Engineer: What are we starting from, and how does the binder sit?

Analyst: The target is a DNA-binding protein from Acinetobacter, possibly just one domain of it. The binder is a nanobody of 124 residues, with positions numbered sequentially along each chain. Every structure and binding change here comes from a computational model, so none is a measurement.

Engineer: The target sequence is MSACLIKVSEFIKRVYGEHEATPPTRQTIVRQCRLGLIPAEQKGKLWYIKWNIYQKQTGDDLVDKVLGS

And the starting nanobody is QVQLQESGGGLEQAGDSLRLSCAASGLTFGVSVTGWFRQAPGKEREFVAYISWSGGSTYYTNSVKGRFTISRDNAKNTVYLQMNSLKPEDTAVYYCARLDITYTADERESSLYWGQGTQVTVSS

The predicted pose of the binder on its target:
């Protein structure tokens, strides 16, 4: 039990809602999910983001970039 | 452009505690993750801990679990590393690093920022 699924709208709120920049549209985030850029799961026609996995990936990316491995 | 400044390093005795700070200045956008890394003399740089921006997800290298706590204060744009039960093996220069992530339509983009480091020395 490692994934916490959130709606695309909640992802946008969490990621962009603390900044004054214009957030991306839902359709943009859905496309990124479809392309595999954001860890996500499709249930029917709706996409849900695997929030815990997303956060782990961003932390692992930091470590990889700093250590060069 | 983001600038990071570490502070709080110093000379401590084994068993003591110390808190490091990593203050960010400049405009920050998008998703961020901040972490602490350290490099002891003659050794390679190693990961210590990171904290994600939105969820407060934390991860620690095994040697510091239970002794170190990473936290953040969003109002001060600062990430902390609370180091308890210090050991001589913790002696190192400690660096904070921050990765800012933005998404374009077809790509995930990132920018990496570093501090200059702060020395922590733990005597036996």
């Amino acid at each position: 039990m490692s994934a916490c699924l959130i709606k695309v709208s909640e992802f946008i709120k969490r990621v962009y809602g603390e900044h004054e920049a214009t957030p991306p549209t839902r359709q943009t985030i859905v496309r990124q999910c479809r392309l595999g850029l954001i860890p996500a799961e499709q249930k029917g026609k709706l996409w849900y983001i695997k929030w815990n996995i997303y956060q782990k990936q961003t932390g692992d990316d930091l470590v990889d970039k700093v250590l060069g491995s | 452009q983001v600038q990071l400044q570490e502070s709080g390093g110093g000379l401590e005795q084994a068993g003591d505690s110390l808190r490091l700070s990593c203050a960010a200045s400049g405009l920050t956008f998008g998703v961020s993750v901040t972490g602490w890394f350290r490099q002891a003399p003659g050794k390679e740089r190693e990961f210590v801990a990171y904290i994600s921006w939105s969820g407060g997800s934390t991860y620690y290298t095994n040697s510091v679990k239970g002794r170190f706590t990473i936290s953040r204060d969003n109002a001060k744009n600062t990430v902390y590393l609370q180091m308890n039960s210090l050991k001589p093996e913790d002696t190192a220069v400690y660096y904070c690093a921050r990765l800012d992530i933005t998404y374009t339509a077809d790509e995930r983009e990132s920018s990496l920022y570093w501090g200059q480091g702060t020395q922590v020395t733990v005597s036996s």

Analyst: That nanobody lies against a largely helical surface. Its framework residues F37, F47 and W114 cover a hydrophobic patch formed by target L62, V63, V66 and L67. CDR1 reaches target V15 and H19, while CDR2 meets R14, Q55 and K56. In CDR3, L99 rests against target D61, L62 and K65, and Y103 sits among target Q32, I38 and Y54, hydrogen bonding to that tyrosine.

Engineer: Take the best design so far as the parent sequence for each trial. Would the nanobody bind more weakly or more strongly with G35E and L99I?

Analyst: Far more weakly, the prediction says. Binder G35 lies at the edge of target L62, and L99 covers that same leucine, but the variant has no reliable placement. Glutamate may force bulk and charge against a hydrophobic surface, or isoleucine's branching may fit poorly. The two effects can't be separated.

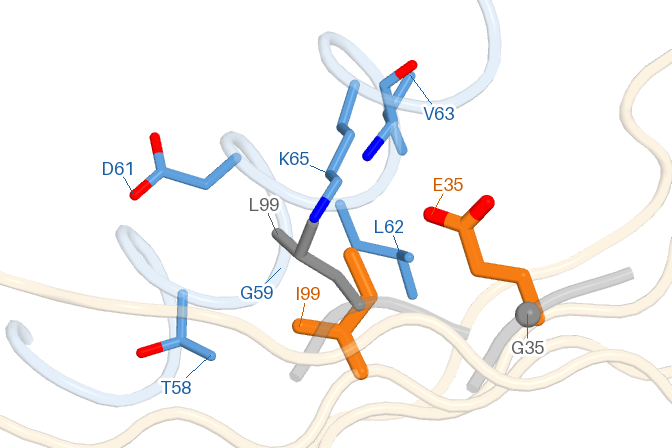
Binder L99I and G35E near target D61, L62, V63 and K65, with old side chains gray, new ones orange and target residues blue. Dashes in these pictures mark polar contacts in a single prediction; the text goes by what most predictions agree on, which may be fewer bonds.

Engineer: Do S52N, Y103F and D106S make a stronger or a weaker candidate?

Analyst: Neither; it is predicted to be about equivalent. Binder N52 adds a hydrogen bond to the backbone of target Q55. F103, lacking a hydroxyl, gives up the bond to target Y54 but keeps its packing and adds L37. Position 106 stays peripheral. Gains and losses may cancel, and the parent sequence stays.

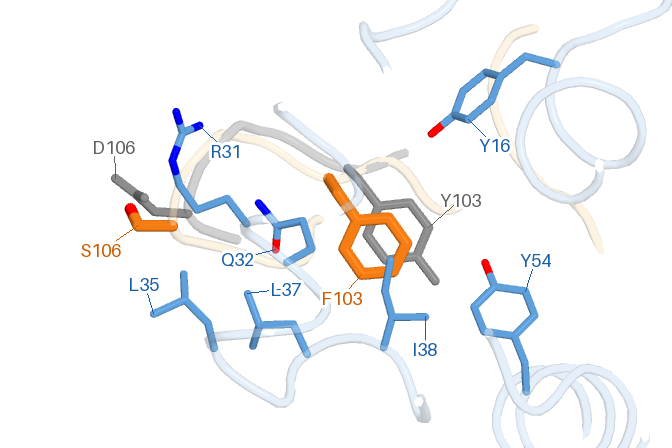
Binder Y103F and D106S beside target R31, Q32, L37, I38 and Y54.

Engineer: What is the effect of V31A, Y50F and A97V?

Analyst: Neutral, as modelled. The smaller binder A31 keeps target V15 but loses Y54, while V97 settles more fully against target L62 and V66. F50 covers target G59 and V63 just as tyrosine does, suggesting that the ring does the work there. None is carried forward.

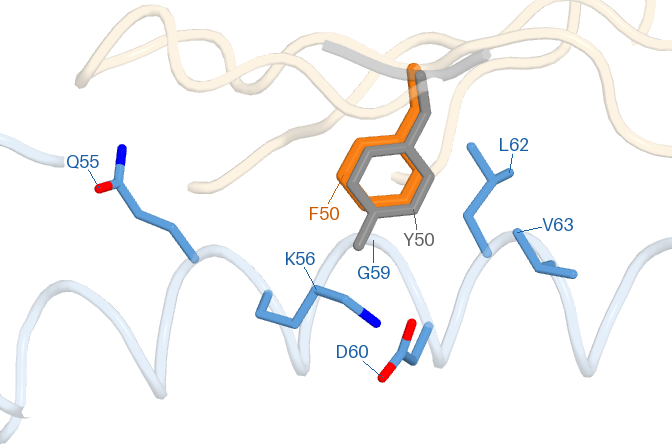
Binder Y50F near target K56, G59, D60 and V63.

Engineer: How does a variant with Y103E and T104I fare against the parent sequence?

Analyst: About equally, in the prediction. Binder E103 still hydrogen bonds to target Y54 and lies against I29, Q32 and I38, while position 104 only brushes Q32 either way. Binder E107 and R108 also gain hydrogen bonds, which may offset the loss of the ring. The parent sequence is unchanged.

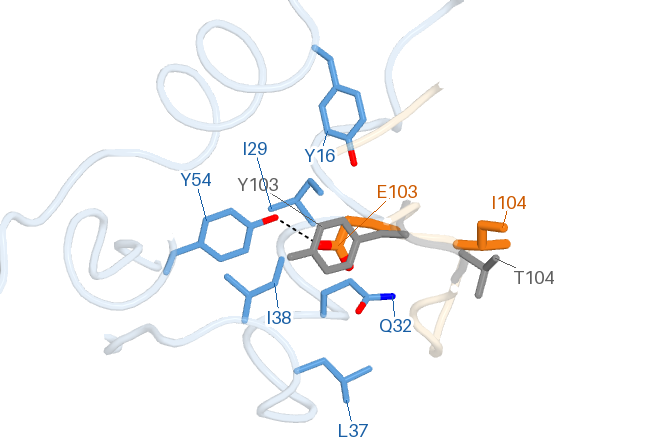
Binder Y103E and T104I near target I29, Q32, I38 and Y54.

Engineer: Would S57F with R108P bind more weakly or more strongly?

Analyst: More strongly, by the computed result. Binder S57 rests only on target Q55, whereas phenylalanine spans M1, Q55 and K56. A ring can lie along the carbon portions of such long side chains. R108 makes only glancing contacts, but the compact proline nestles against target Q32 and L37 and may stiffen CDR3. Either could account for the gain, and both enter the parent sequence.

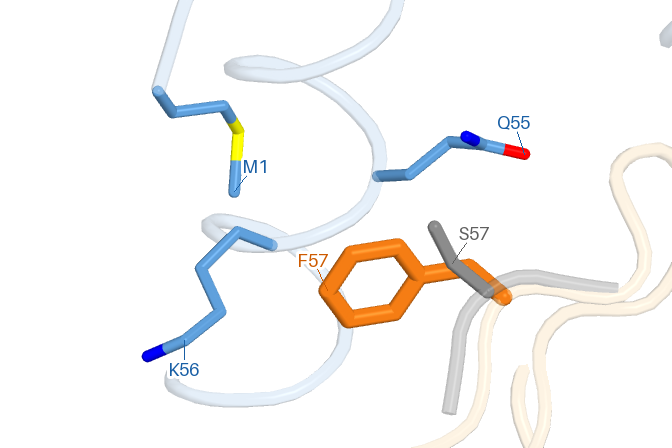
Binder S57F with target M1, Q55 and K56.

Engineer: Is a variant with G30S and E107Y a stronger or a weaker candidate?

Analyst: The model makes it roughly equivalent. Binder position 30 trades a backbone hydrogen bond with target H19 for contact with Y16. Y107 only skims target L37, where glutamate sits more closely, so the larger ring finds little to cover. Neither is kept.

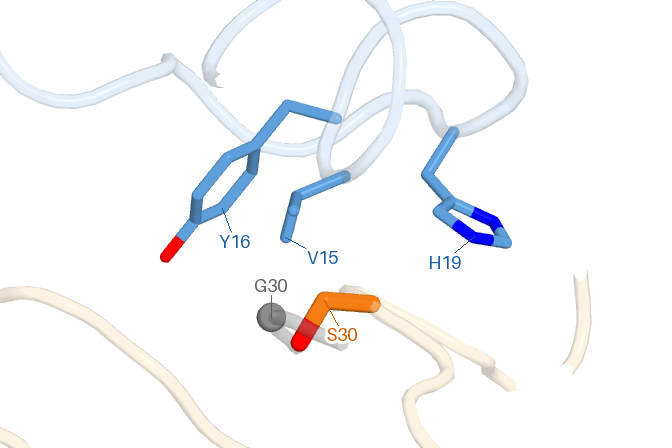
Binder G30S near target V15, Y16 and H19.

Engineer: What is the effect of G30I, A97R and A105Q?

Analyst: Strongly negative, as predicted, with no dependable bound arrangement. In the parent sequence, the backbones of binder G30 and A105 bond to target H19 and Q32, and A97 borders L62 and V66. Valine is tolerated at 97 in an earlier trial, but a long, charged arginine may not suit that hydrophobic space. The other replacements could also contribute.

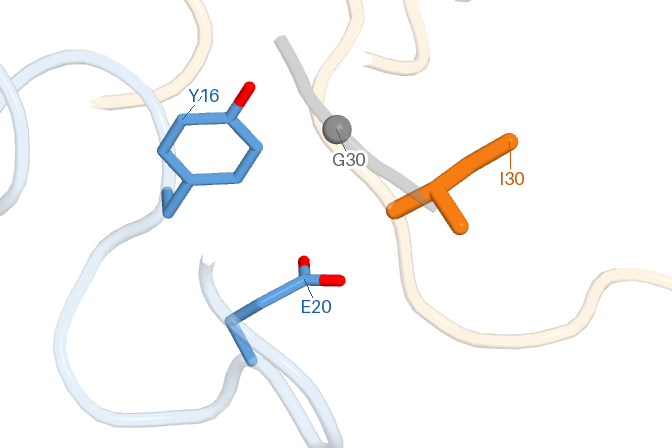
Binder G30I near target Y16 and E20.

Engineer: How do V33E, G55N and E107H fare together?

Analyst: Much worse, according to the model. Binder E33 gains a hydrogen bond to target T58 but loses contact with G59 and puts a charge beside L62. Binder N55 loses the backbone bond that glycine makes to target Q55, and H107 leaves target L37. Burying a carboxylate is a plausible cost, as is losing glycine's flexibility.

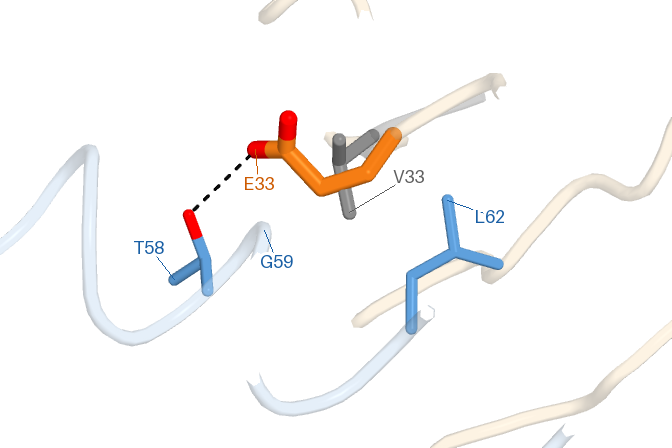
Binder V33E with target T58, G59 and L62.

Engineer: With L27K, T34F and D106T, is binding weaker or stronger?

Analyst: Stronger, it is predicted, though the contacts don't explain it well. Binder position 27 has no lasting contact with the target before or after, and 34 only grazes target L62. The backbone bond from binder 106 moves from target R31 to Q32. An effect on loop shape is possible. All three join the parent sequence.

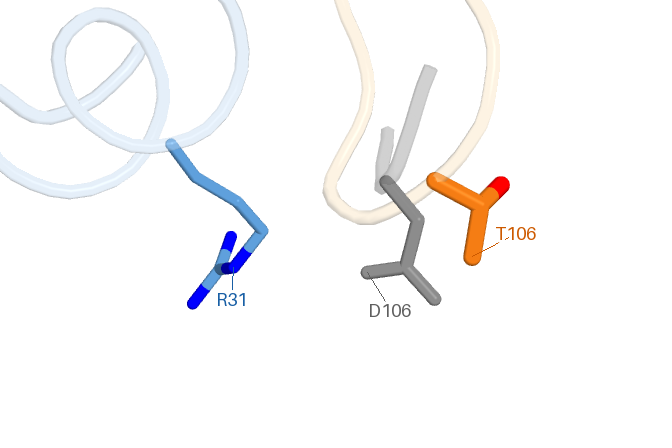
Binder D106T beside target R31.

Engineer: Do Y50L, L99Y and T104Q give a stronger or a weaker candidate?

Analyst: A much weaker one, as computed. In this parent sequence, binder Y50 hydrogen bonds to target D60 and the K56 backbone, and covers G59 and V63. Leucine retains only G59. Y99 has the same neighbors as L99, and Q104 shifts from target Q32 toward T22 and P24. Losing the flat ring at 50 may matter, but this trial doesn't isolate it.

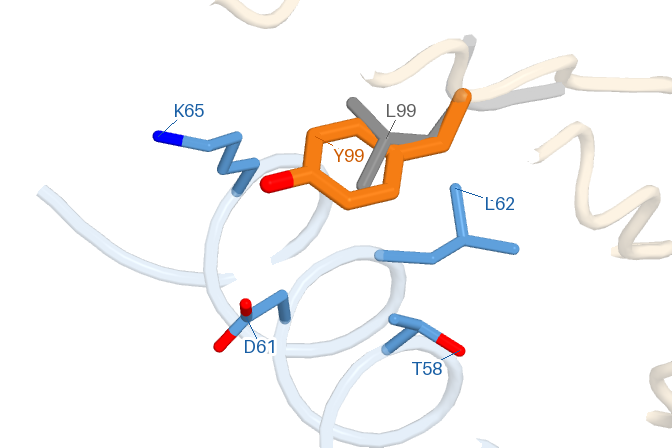
Binder L99Y near target T58, D61, L62 and K65.

Engineer: And the effect of Y59F and I101P?

Analyst: Negative, in the model. Binder F59 still rests on target K56, and P101 on T58. Elsewhere, however, binder Y103 loses target F11 and I29, and S52 loses its packing against Q55. Proline restricts the backbone, so it may displace the nearby part of CDR3.

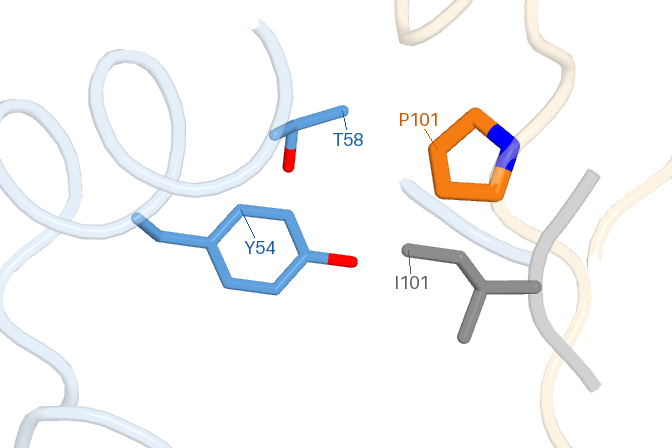
Binder I101P with target Y54 and T58.

Engineer: How does the variant with F57H and R98K fare?

Analyst: It is predicted to fare worse. Binder H57 keeps target Q55 but loses M1 and K56, and binder Y59 also loses K56. Position 98 remains at the fringe of target L62. The smaller, more polar histidine seems the likelier cause, consistent with phenylalanine helping at 57.

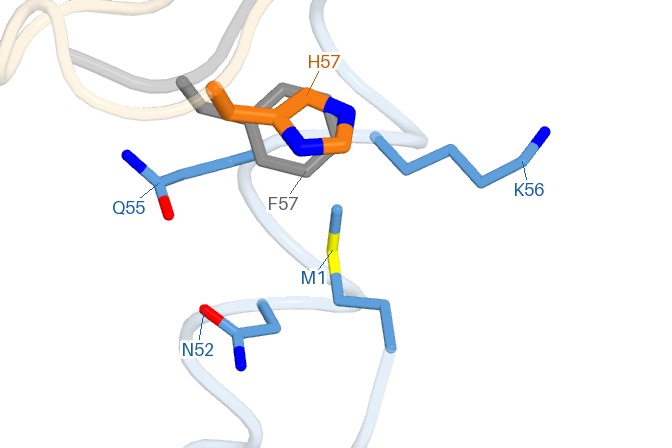
Binder F57H near target M1, N52, Q55 and K56.

Engineer: Would G30R, Y50R and Y103F weaken binding or strengthen it?

Analyst: They are expected to weaken it greatly, and no trustworthy complex emerges. Y103F appears in an earlier neutral variant, so the arginines are more suspect. Binder R50 would replace a ring over target G59 and V63 with a positive charge near K56, and R30 adds bulk where glycine just reaches target V15.

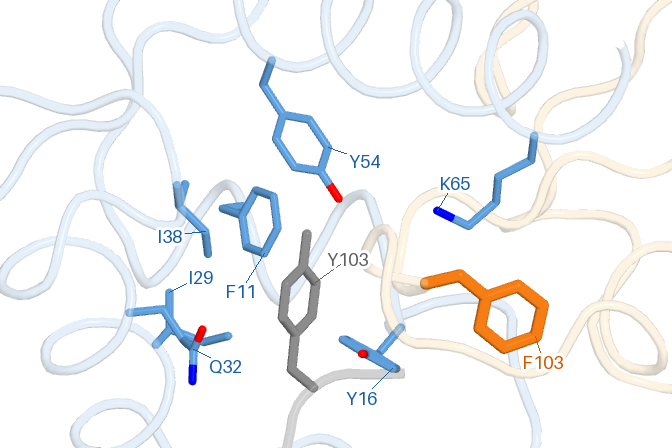
Binder Y103F, with the variant laid onto the earlier design's pose, near target F11, I29, Q32, I38 and Y54.

Engineer: Stronger or weaker candidate with Y103A and L112Y?

Analyst: Weaker, going by the prediction. Binder Y103 fills a site lined by target F11, I29, Q32, I38 and Y54, whereas alanine touches only Y16 and P24. Binder 104 and 106 also lose their backbone bonds to target Q32, and Y112 exchanges target V66 for L62. Since phenylalanine and glutamate both appear in neutral variants, 103 may need reach more than one particular chemistry.

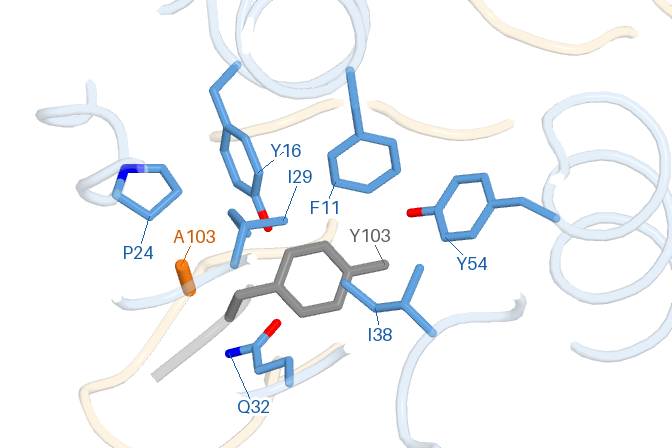
Binder Y103A near target F11, Y16, P24, I29, I38 and Y54.

Engineer: What effect do V31Y and Y50F have?

Analyst: A positive one, as modelled. Binder V31 touches only target V15 in the parent sequence. Tyrosine extends to W51, Y54 and T58, hydrogen bonding to the threonine. Binder F50 gives up two hydrogen bonds but lies across target K56, G59 and V63. The broader coverage makes Y31 the likelier contributor, though it isn't tested alone. Both are carried forward.

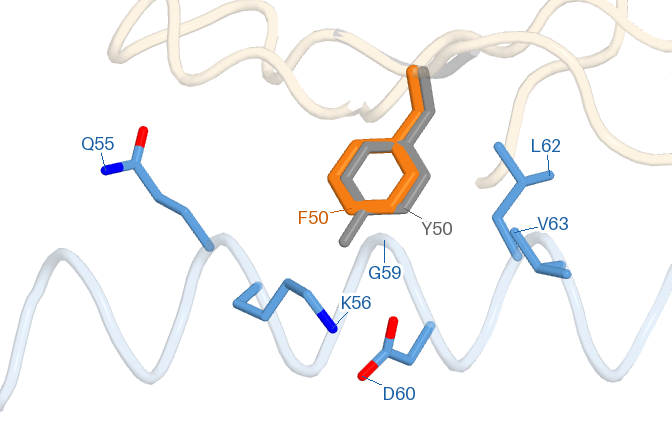
Binder Y50F beside target Q55, K56, G59, D60 and V63.

Engineer: How do S52Q and S110D fare against that parent sequence?

Analyst: Far worse, the prediction indicates. Binder Q52 keeps serine's hydrogen bond to target Q55, and D110 even gains a salt bridge with target K65. But binder Y31 moves toward target Y16, losing W51, Y54 and its bond to T58. The longer glutamine may crowd it out, and an exposed salt bridge often repays little.

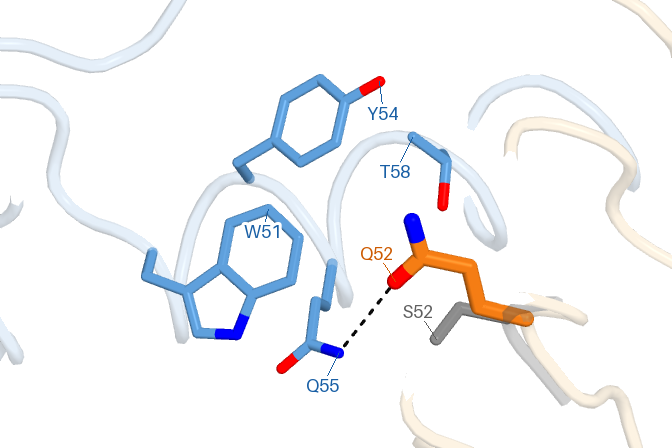
Binder S52Q near target W51, Y54, Q55 and T58.

Engineer: Which design comes out best overall?

Analyst: The one carrying L27K, V31Y, T34F, Y50F, S57F, D106T and R108P. It is predicted to bind far better than the start, with a confidently modelled interface. Its sequence is QVQLQESGGGLEQAGDSLRLSCAASGKTFGYSVFGWFRQAPGKEREFVAFISWSGGFTYYTNSVKGRFTISRDNAKNTVYLQMNSLKPEDTAVYYCARLDITYTATEPESSLYWGQGTQVTVSS

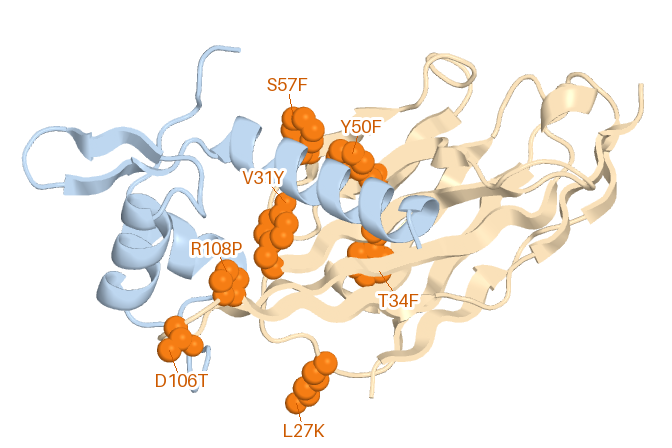
The whole final complex, with the target pale blue, the binder pale orange and side chains that differ from the start as orange spheres.

Engineer: So what does this target want from a binder?

Analyst: The predictions favor broad hydrophobic coverage of its helices. Binder V33, F37, F47, L99, L112 and W114 surround the patch from target L62 to L67. Aromatic rings suit binder 31 against target W51 and Y54, 50 over G59 and V63, and 57 along Q55 and K56. Binder 103 appears to need a side chain long enough to reach target I38 and Y54, while proline at 108 fits against Q32 and L37. A compact polar residue at binder 52 serves target Q55.

The predictions disfavor variants with charges at binder 33, 35, 50 or 97, large residues at 30, glutamine at 52, proline at 101 or alanine at 103. Those warnings are inferences from combined replacements. Across the trials, a new hydrogen bond or salt bridge is no guarantee of better predicted binding when the surrounding packing is lost.